The starting design is an antibody Fv that sits across a helix of its target, a GrdX family protein from Bacillota. CDR-H3 runs along that helix from L29 to L41, CDR-H2 reaches over to F6, K20 and I70, and the light chain meets R36, H40 and L73. None of these binders has been made or tested, so every structure and outcome here is a prediction.

Target: MYGEFFILSNNPAIIANYNKVEAVNGDLLAVLNTARDYIHLGHKLLTHPLVGSVKPNETPYKSVIVCKEITGLDHESLSVIEGSLKVAKKMLEERPLPEWNERIKQDFQVIDQSLLDSALKSLSVY

Starting design: VH: QVQLVQSGAEVKKPGASVKVSCKASGYTKSNKMTHWVRQAPGQGLEWMGTIIIFIDAANYAQKFQGRVSMTRDTSTSTVYMELSSLRYEDTAVYYCARTPKYYYSSSEYIGIINLEYWGQGTLVTVSS VL: QSVLTQPASVSGSPGQSITISCTGTSSDIGLLGGASWYQQHPGKAPKLMIYEVSKRLSGVSSRFSGSKSGNTASLTISGLQAEDEADYYCFSIDDFGQLVFGGGTKLTVL

A model of the two together, with the target as the first chain:
Amino acid sequence: MYGEFFILSNNPAIIANYNKVEAVNGDLLAVLNTARDYIHLGHKLLTHPLVGSVKPNETPYKSVIVCKEITGLDHESLSVIEGSLKVAKKMLEERPLPEWNERIKQDFQVIDQSLLDSALKSLSVY
Amino acid sequence: QVQLVQSGAEVKKPGASVKVSCKASGYTKSNKMTHWVRQAPGQGLEWMGTIIIFIDAANYAQKFQGRVSMTRDTSTSTVYMELSSLRYEDTAVYYCARTPKYYYSSSEYIGIINLEYWGQGTLVTVSS
Amino acid sequence: QSVLTQPASVSGSPGQSITISCTGTSSDIGLLGGASWYQQHPGKAPKLMIYEVSKRLSGVSSRFSGSKSGNTASLTISGLQAEDEADYYCFSIDDFGQLVFGGGTKLTVL
């Protein structure tokens, strides 16, 4: 069910293998800032950016889903993205992202993909 | 790195339409956002709307709702702005602009709503 | 409708500092997207100088700085030079998701 949304991601596995993905060239904060910019332009945020099992100062990757339709400034989306940016910035200031090797980076890519797949399933209509 | 090349100057009569093109060169797999801005002679800058190329969706300035249409042709890396029901006050230079998403750290983020790269401008003159 | 208000003109002498103000009609302008500043020389396309209130674009002189207080953004140019003579526009997003330029300020270097 991809007709009414698109994905913002810096994850190579998502960019290479999924439809309707805007590739974000940068870190996790770049993905969150891009989502904020779309929310400012009137797109709704369809996923919570900081899913609780993976911390923003542990994973290099993030994928979020936004609504394709422009419906005006959604205050709930704005509150969620600003809170997510604040939390992510604070956690990265307290502990920078570790220098992960390629194997561990690939593990985080798979984790991010699993979270995205779960979110896509929950957006499906019965 | 990104170059935006616009179509040439046009002279139109009141009530006609004009369609200005903006062709991007450089990174072609990007789903870039393109803004349209106009400037009447001796006047300030005026945002007309934004097309999100990836999803073929546009956010139009309220002033132009109903008269402006923004479209894209991904095969030629070209976006279009069409303004209908032209009036004398629509005489202006029309610019396309966009920001590629180069972001290597939080301190270097240039938001997608910022207009870093500009086309050369297209003069549209509305006269009898 | 949201409006970003700038003075029509400002002037200064070489070496001086000047400040150009940009005041929103809503307190949300500075909260939502921050302010950006564009420089435009006659006959040229505008050039992005400052984004997100105070961040300078790469290659922009450190003589240019941006700040915000309440619903007013400010562009400060220190060590004024002849080439700084141009039109300056603030830019932001309003609380309806519309992108808005200020009316522009003509800077004259005397």

Binder residues are marked HC (heavy chain) or LC (light chain), and unmarked residues belong to the target. Numbering runs sequentially along each chain.

## Step 1: HC 112 and LC 97

HC I112L + LC G97A is expected to help, and becomes the current lead. The leucine keeps its backbone hydrogen bond to D37 but lets go of Y38. The alanine's methyl group rests against L41 and G72, where glycine only grazed the target. HC T50 and HC N59 also engage L41, so a snugger fit around that exposed leucine may explain the gain.

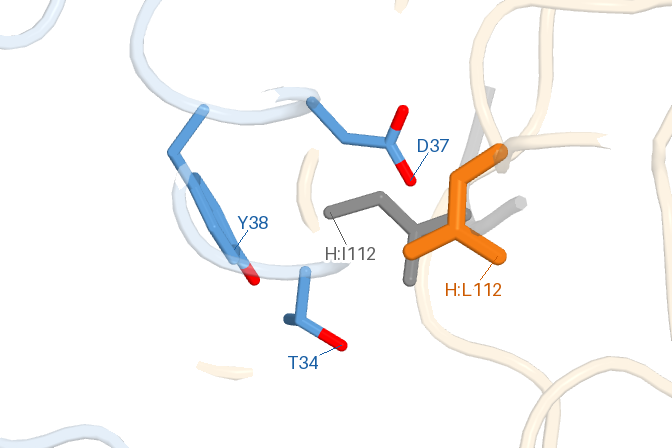
HC I112L beside T34, D37 and Y38, with the old side chain in gray, the new one in orange and target residues in blue. Here and below, any dashes link polar atoms that lie close in one sampled model; the description keeps to bonds found in a majority of the models.

## Step 2: HC 109 and LC 96

HC Y109W + LC F96L is expected to make little difference, so the lead stays. Tryptophan preserves the hydrogen bond to D37 while shifting its packing toward A30 and T34, apparently an even trade. LC 96 only brushes G72 and L73 with either side chain.

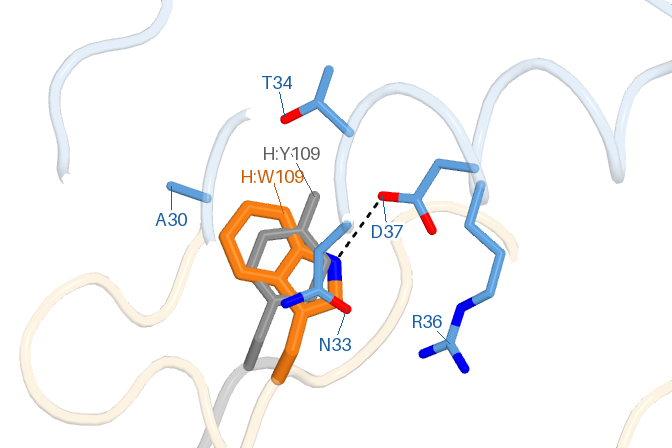
HC Y109W near A30, N33, T34 and D37.

## Step 3: HC 54 and 104

HC F54Q + HC Y104W is expected to hurt. In CDR-H2, the phenylalanine lies across F6, K20, V21 and E22, while the polar glutamine holds only E22. HC 104 stays at the fringe of the interface, and HC K32 loses a hydrogen bond to the A23 backbone. Either replacement could be responsible.

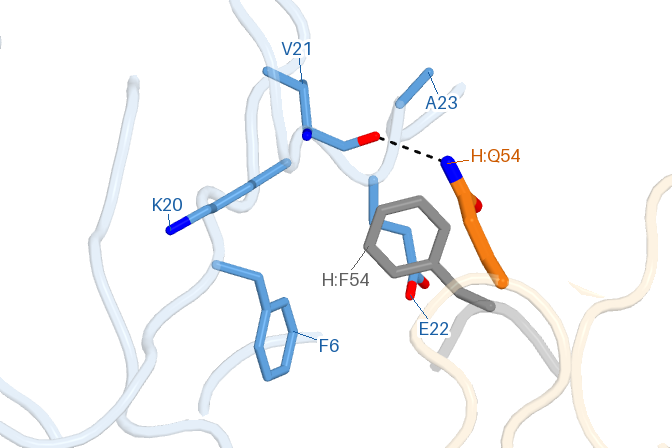
HC F54Q with F6, K20, V21 and E22.

## Step 4: HC 103 and LC 94

HC Y103V + LC D94V is also expected to hurt. Neither original residue makes much contact, so the damage may be indirect. HC T50 and HC N59 release L41, and LC A97 leaves G72, undoing much of what step 1 added.

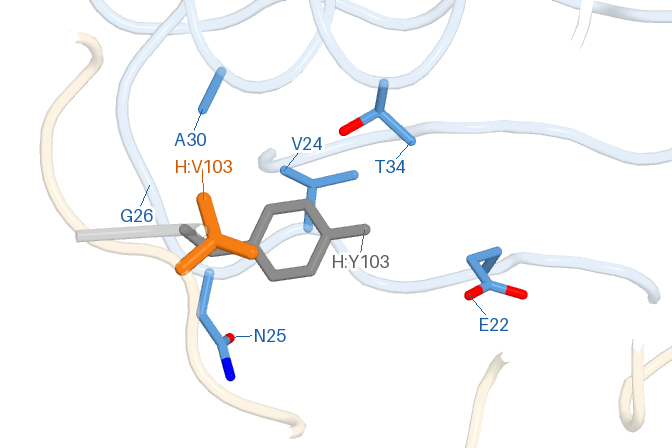
HC Y103V near N25, G26 and A30.

## Step 5: HC 52 and 54

With HC I52T + HC F54L, predicted binding holds level and the lead is unchanged. Threonine keeps Y38 but loses H43. Leucine gives up the same packing that glutamine did in step 3, so those lost contacts alone seem not to explain that setback.

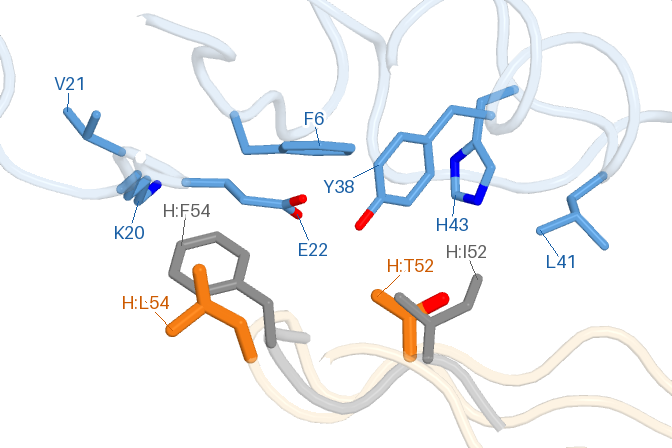
HC I52T and HC F54L among F6, K20, E22, Y38 and H43.

## Step 6: Across CDR-H2 and CDR-H3

HC F54Q + HC Y103N + HC S105H + HC Y109K is expected to hurt badly. The binder no longer settles into a reliable pose, so its new contacts cannot be read. Trading aromatic rings for polar side chains plausibly removes too much packing, including that of HC Y109 against N33 and D37.

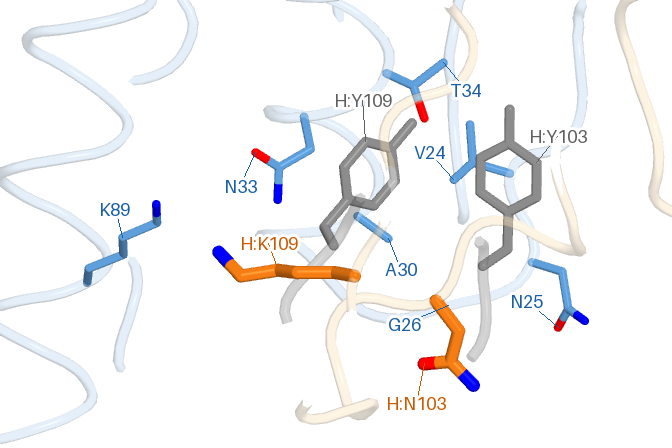
HC Y109K and HC Y103N with N25, A30, N33 and T34.

## Step 7: HC 50 and 104

HC T50S + HC Y104M is expected to hurt. Serine lacks threonine's methyl group and loses touch with L41, while the methionine merely skims D27. As in step 4, HC N59 loses its bond to the L41 backbone and LC A97 leaves G72, again suggesting a disturbed fit in this area.

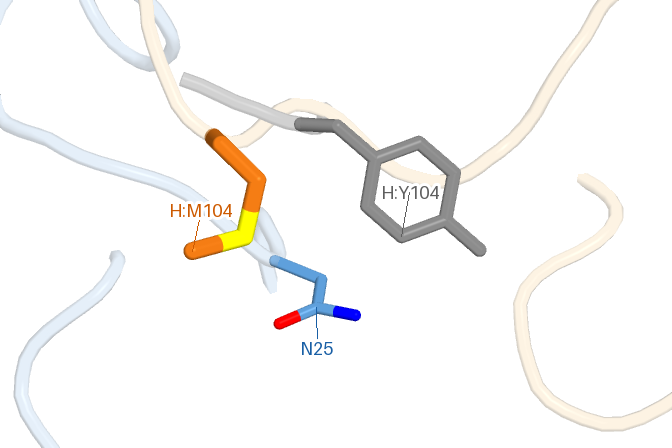
HC Y104M beside N25.

## Step 8: Three loops together

The expectation for HC A58S + HC N59Y + HC I113Q + LC D95M is that it hurts. The tyrosine packs against L41 and hydrogen-bonds to H43, but the asparagine's bond to the L41 backbone is gone. Glutamine abandons the nonpolar contact HC I113 made with L41, and methionine trades a hydrogen bond to H75 for packing on L73. The serine makes no lasting contact, and the losses appear to outweigh the gains.

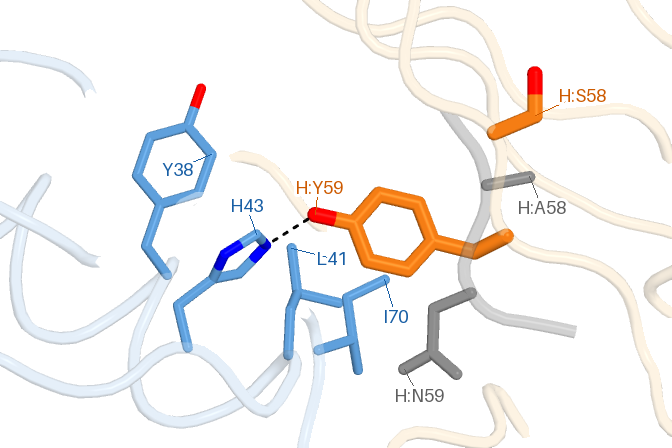
HC N59Y and HC A58S near L41, H43 and I70.

## Step 9: HC 58 and 112

HC A58G + HC L112V is expected to help, and takes over as the current lead. The smaller valine retains both the backbone bond and the packing at D37, while glycine gives up only a faint touch on I70. The pose shifts, perhaps because smaller side chains let the loops settle differently, but the contacts offer no clear reason for the gain.

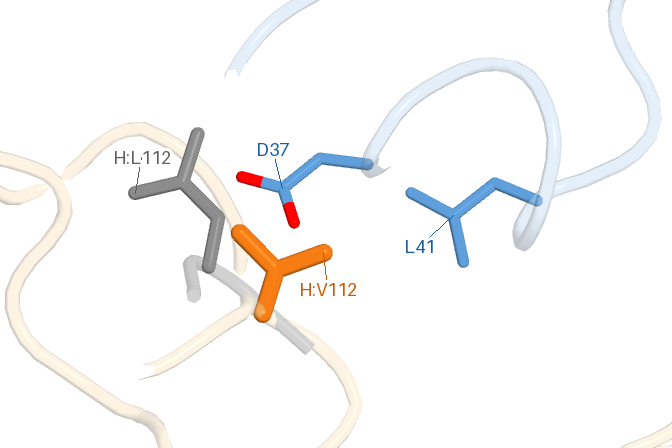
HC L112V with D37 and L41.

## Step 10: LC 93 and 97

LC I93M + LC A97W is expected to hurt severely, leaving no dependable pose. In the lead, these CDR-L3 residues sit against H40 and G72. An alanine that close to a target glycine probably has little room to grow into tryptophan, though the methionine may share the blame.

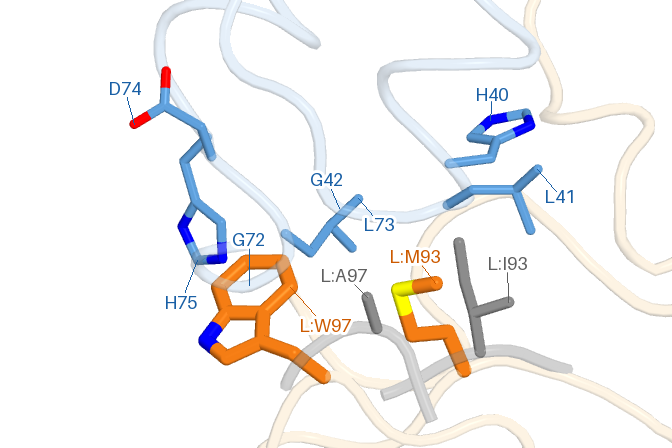
LC A97W and LC I93M overlaid on the earlier design's pose, near H40, L41 and G72.

## Step 11: Both chains

HC K29F + HC Y109W + LC L32T + LC L99G is expected to help, and all four replacements pass into the current lead. Tryptophan extends the packing from N33 to A30 and still donates a hydrogen bond to D37. The threonine lightly touches H75 and L78, while HC 29 and LC 99 have no steady contact before or after. HC Y109W was part of a neutral pair in step 2, so it cannot take the credit alone.

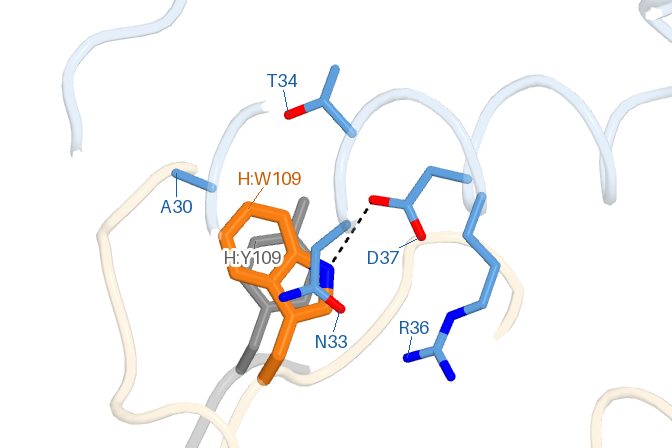
HC Y109W alongside A30, N33 and D37.

## Step 12: HC 112 and LC 95

HC V112I + LC D95N is expected to hurt a great deal. The longer isoleucine packs on Y38 instead of L41, and HC I52 loses L41 too. Asparagine keeps the backbone bond with L73 but drops the aspartate's charge and its hydrogen bond to H75. These are modest changes for so large an effect, and either could matter.

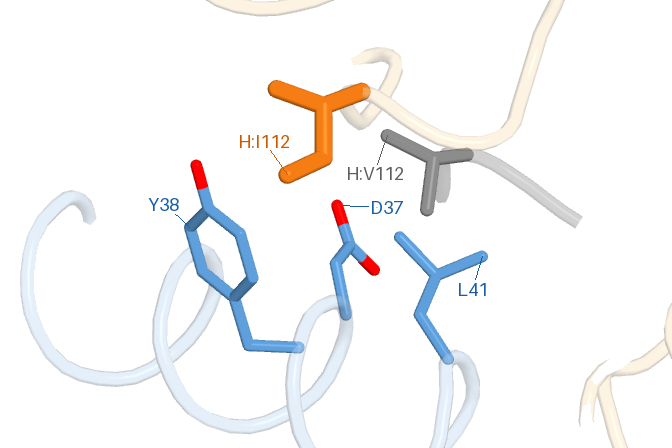
HC V112I against D37, Y38 and L41.

## Step 13: Four loops together

HC N59G + HC V112N + LC G33D + LC D95V is expected to hurt sharply. The binder adopts a different pose, with HC 59 off I70 and HC 112 off D37 and L41. LC D33 forms a salt bridge with K55, and LC V95 lands on V54 and I111, but this evidently fails to replace the former anchors.

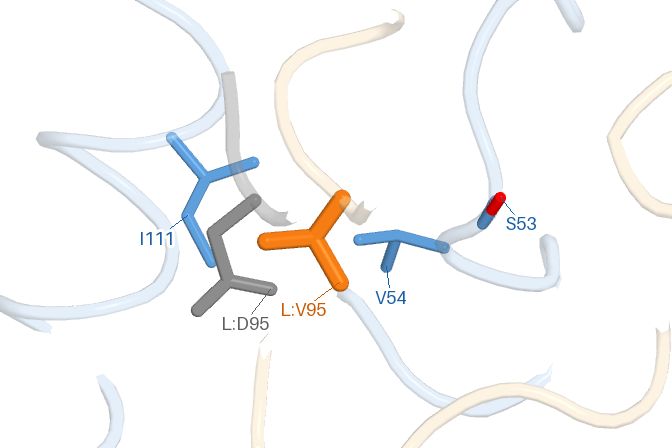
LC D95V near S53, V54 and I111, with the old binder overlaid on the new pose.

## Step 14: HC 59, 103, 109 and LC 97

HC N59K + HC Y103S + HC W109Y + LC A97P is expected to hurt considerably. Lysine still meets I70, the serine stays clear of the target, and tyrosine keeps the D37 bond while losing A30. Proline adds contact with L41 and G42. The contacts do little to explain the drop, though proline's rigid backbone could strain CDR-L3.

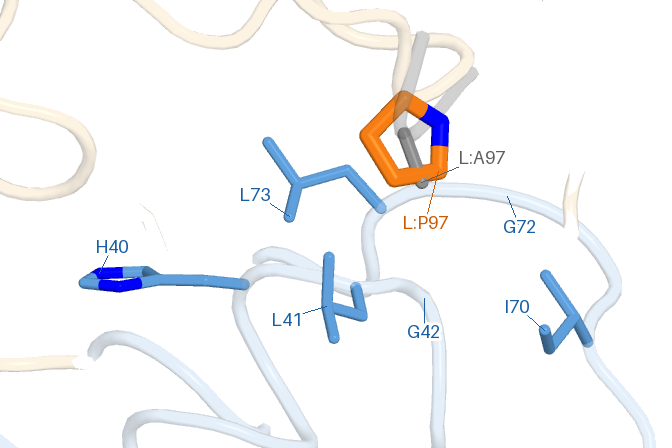
LC A97P beside L41, G42 and G72.

## Step 15: HC 57 and LC 95

HC A57T + LC D95E is expected to neither help nor hurt, and the lead stands. Threonine just reaches K68 and I70. Glutamate keeps the backbone bond with L73 and loses the bond to H75, as asparagine did in step 12. That suggests the H75 bond is dispensable, and that the negative charge may count for more.

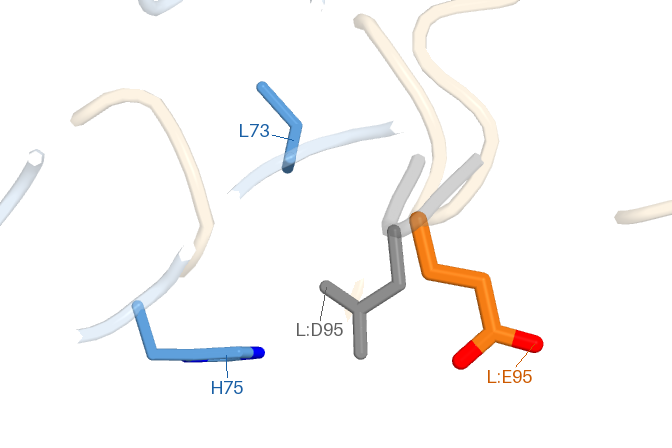
LC D95E with L73 and H75.

## The resulting design

The best design overall comes from step 11, with a confidently modelled interface and far better predicted binding than the start. It carries HC K29F + HC A58G + HC Y109W + HC I112V + LC L32T + LC G97A + LC L99G.

Final design: VH: QVQLVQSGAEVKKPGASVKVSCKASGYTFSNKMTHWVRQAPGQGLEWMGTIIIFIDAGNYAQKFQGRVSMTRDTSTSTVYMELSSLRYEDTAVYYCARTPKYYYSSSEWIGVINLEYWGQGTLVTVSS VL: QSVLTQPASVSGSPGQSITISCTGTSSDIGLTGGASWYQQHPGKAPKLMIYEVSKRLSGVSSRFSGSKSGNTASLTISGLQAEDEADYYCFSIDDFAQGVFGGGTKLTVL

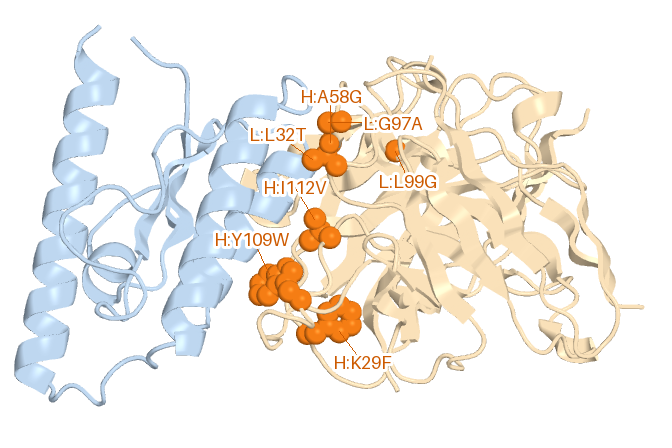
The final complex, with the target in pale blue, the binder in pale orange and side chains that differ from the start as orange spheres.

## What this target wants

The predictions favor a binder anchored on the helix around D37 and L41. HC 109 suits an aromatic hydrogen-bond donor, tryptophan or tyrosine, that lies along N33 and reaches D37. HC 112 suits a compact nonpolar residue such as valine, with its backbone bonded to D37. HC M33 and HC I52 complete the nonpolar cover over L41.

Around that core, the favored designs keep a hydrophobic residue at HC 54, asparagine at HC 59 beside I70, and alanine at LC 97 against G72. They also have an acidic residue at LC 95, whose backbone pairs with L73, and retain the salt bridge from LC E52 to R36.

Designs fare worse in the predictions when they put bulk or proline at LC 97, remove the charge at LC 95, or make HC 112 or HC 113 polar. The same goes for replacing HC Y103 or HC Y104, despite their slight contact. Every replacement came paired with at least one other, so these are patterns across designs rather than isolated effects.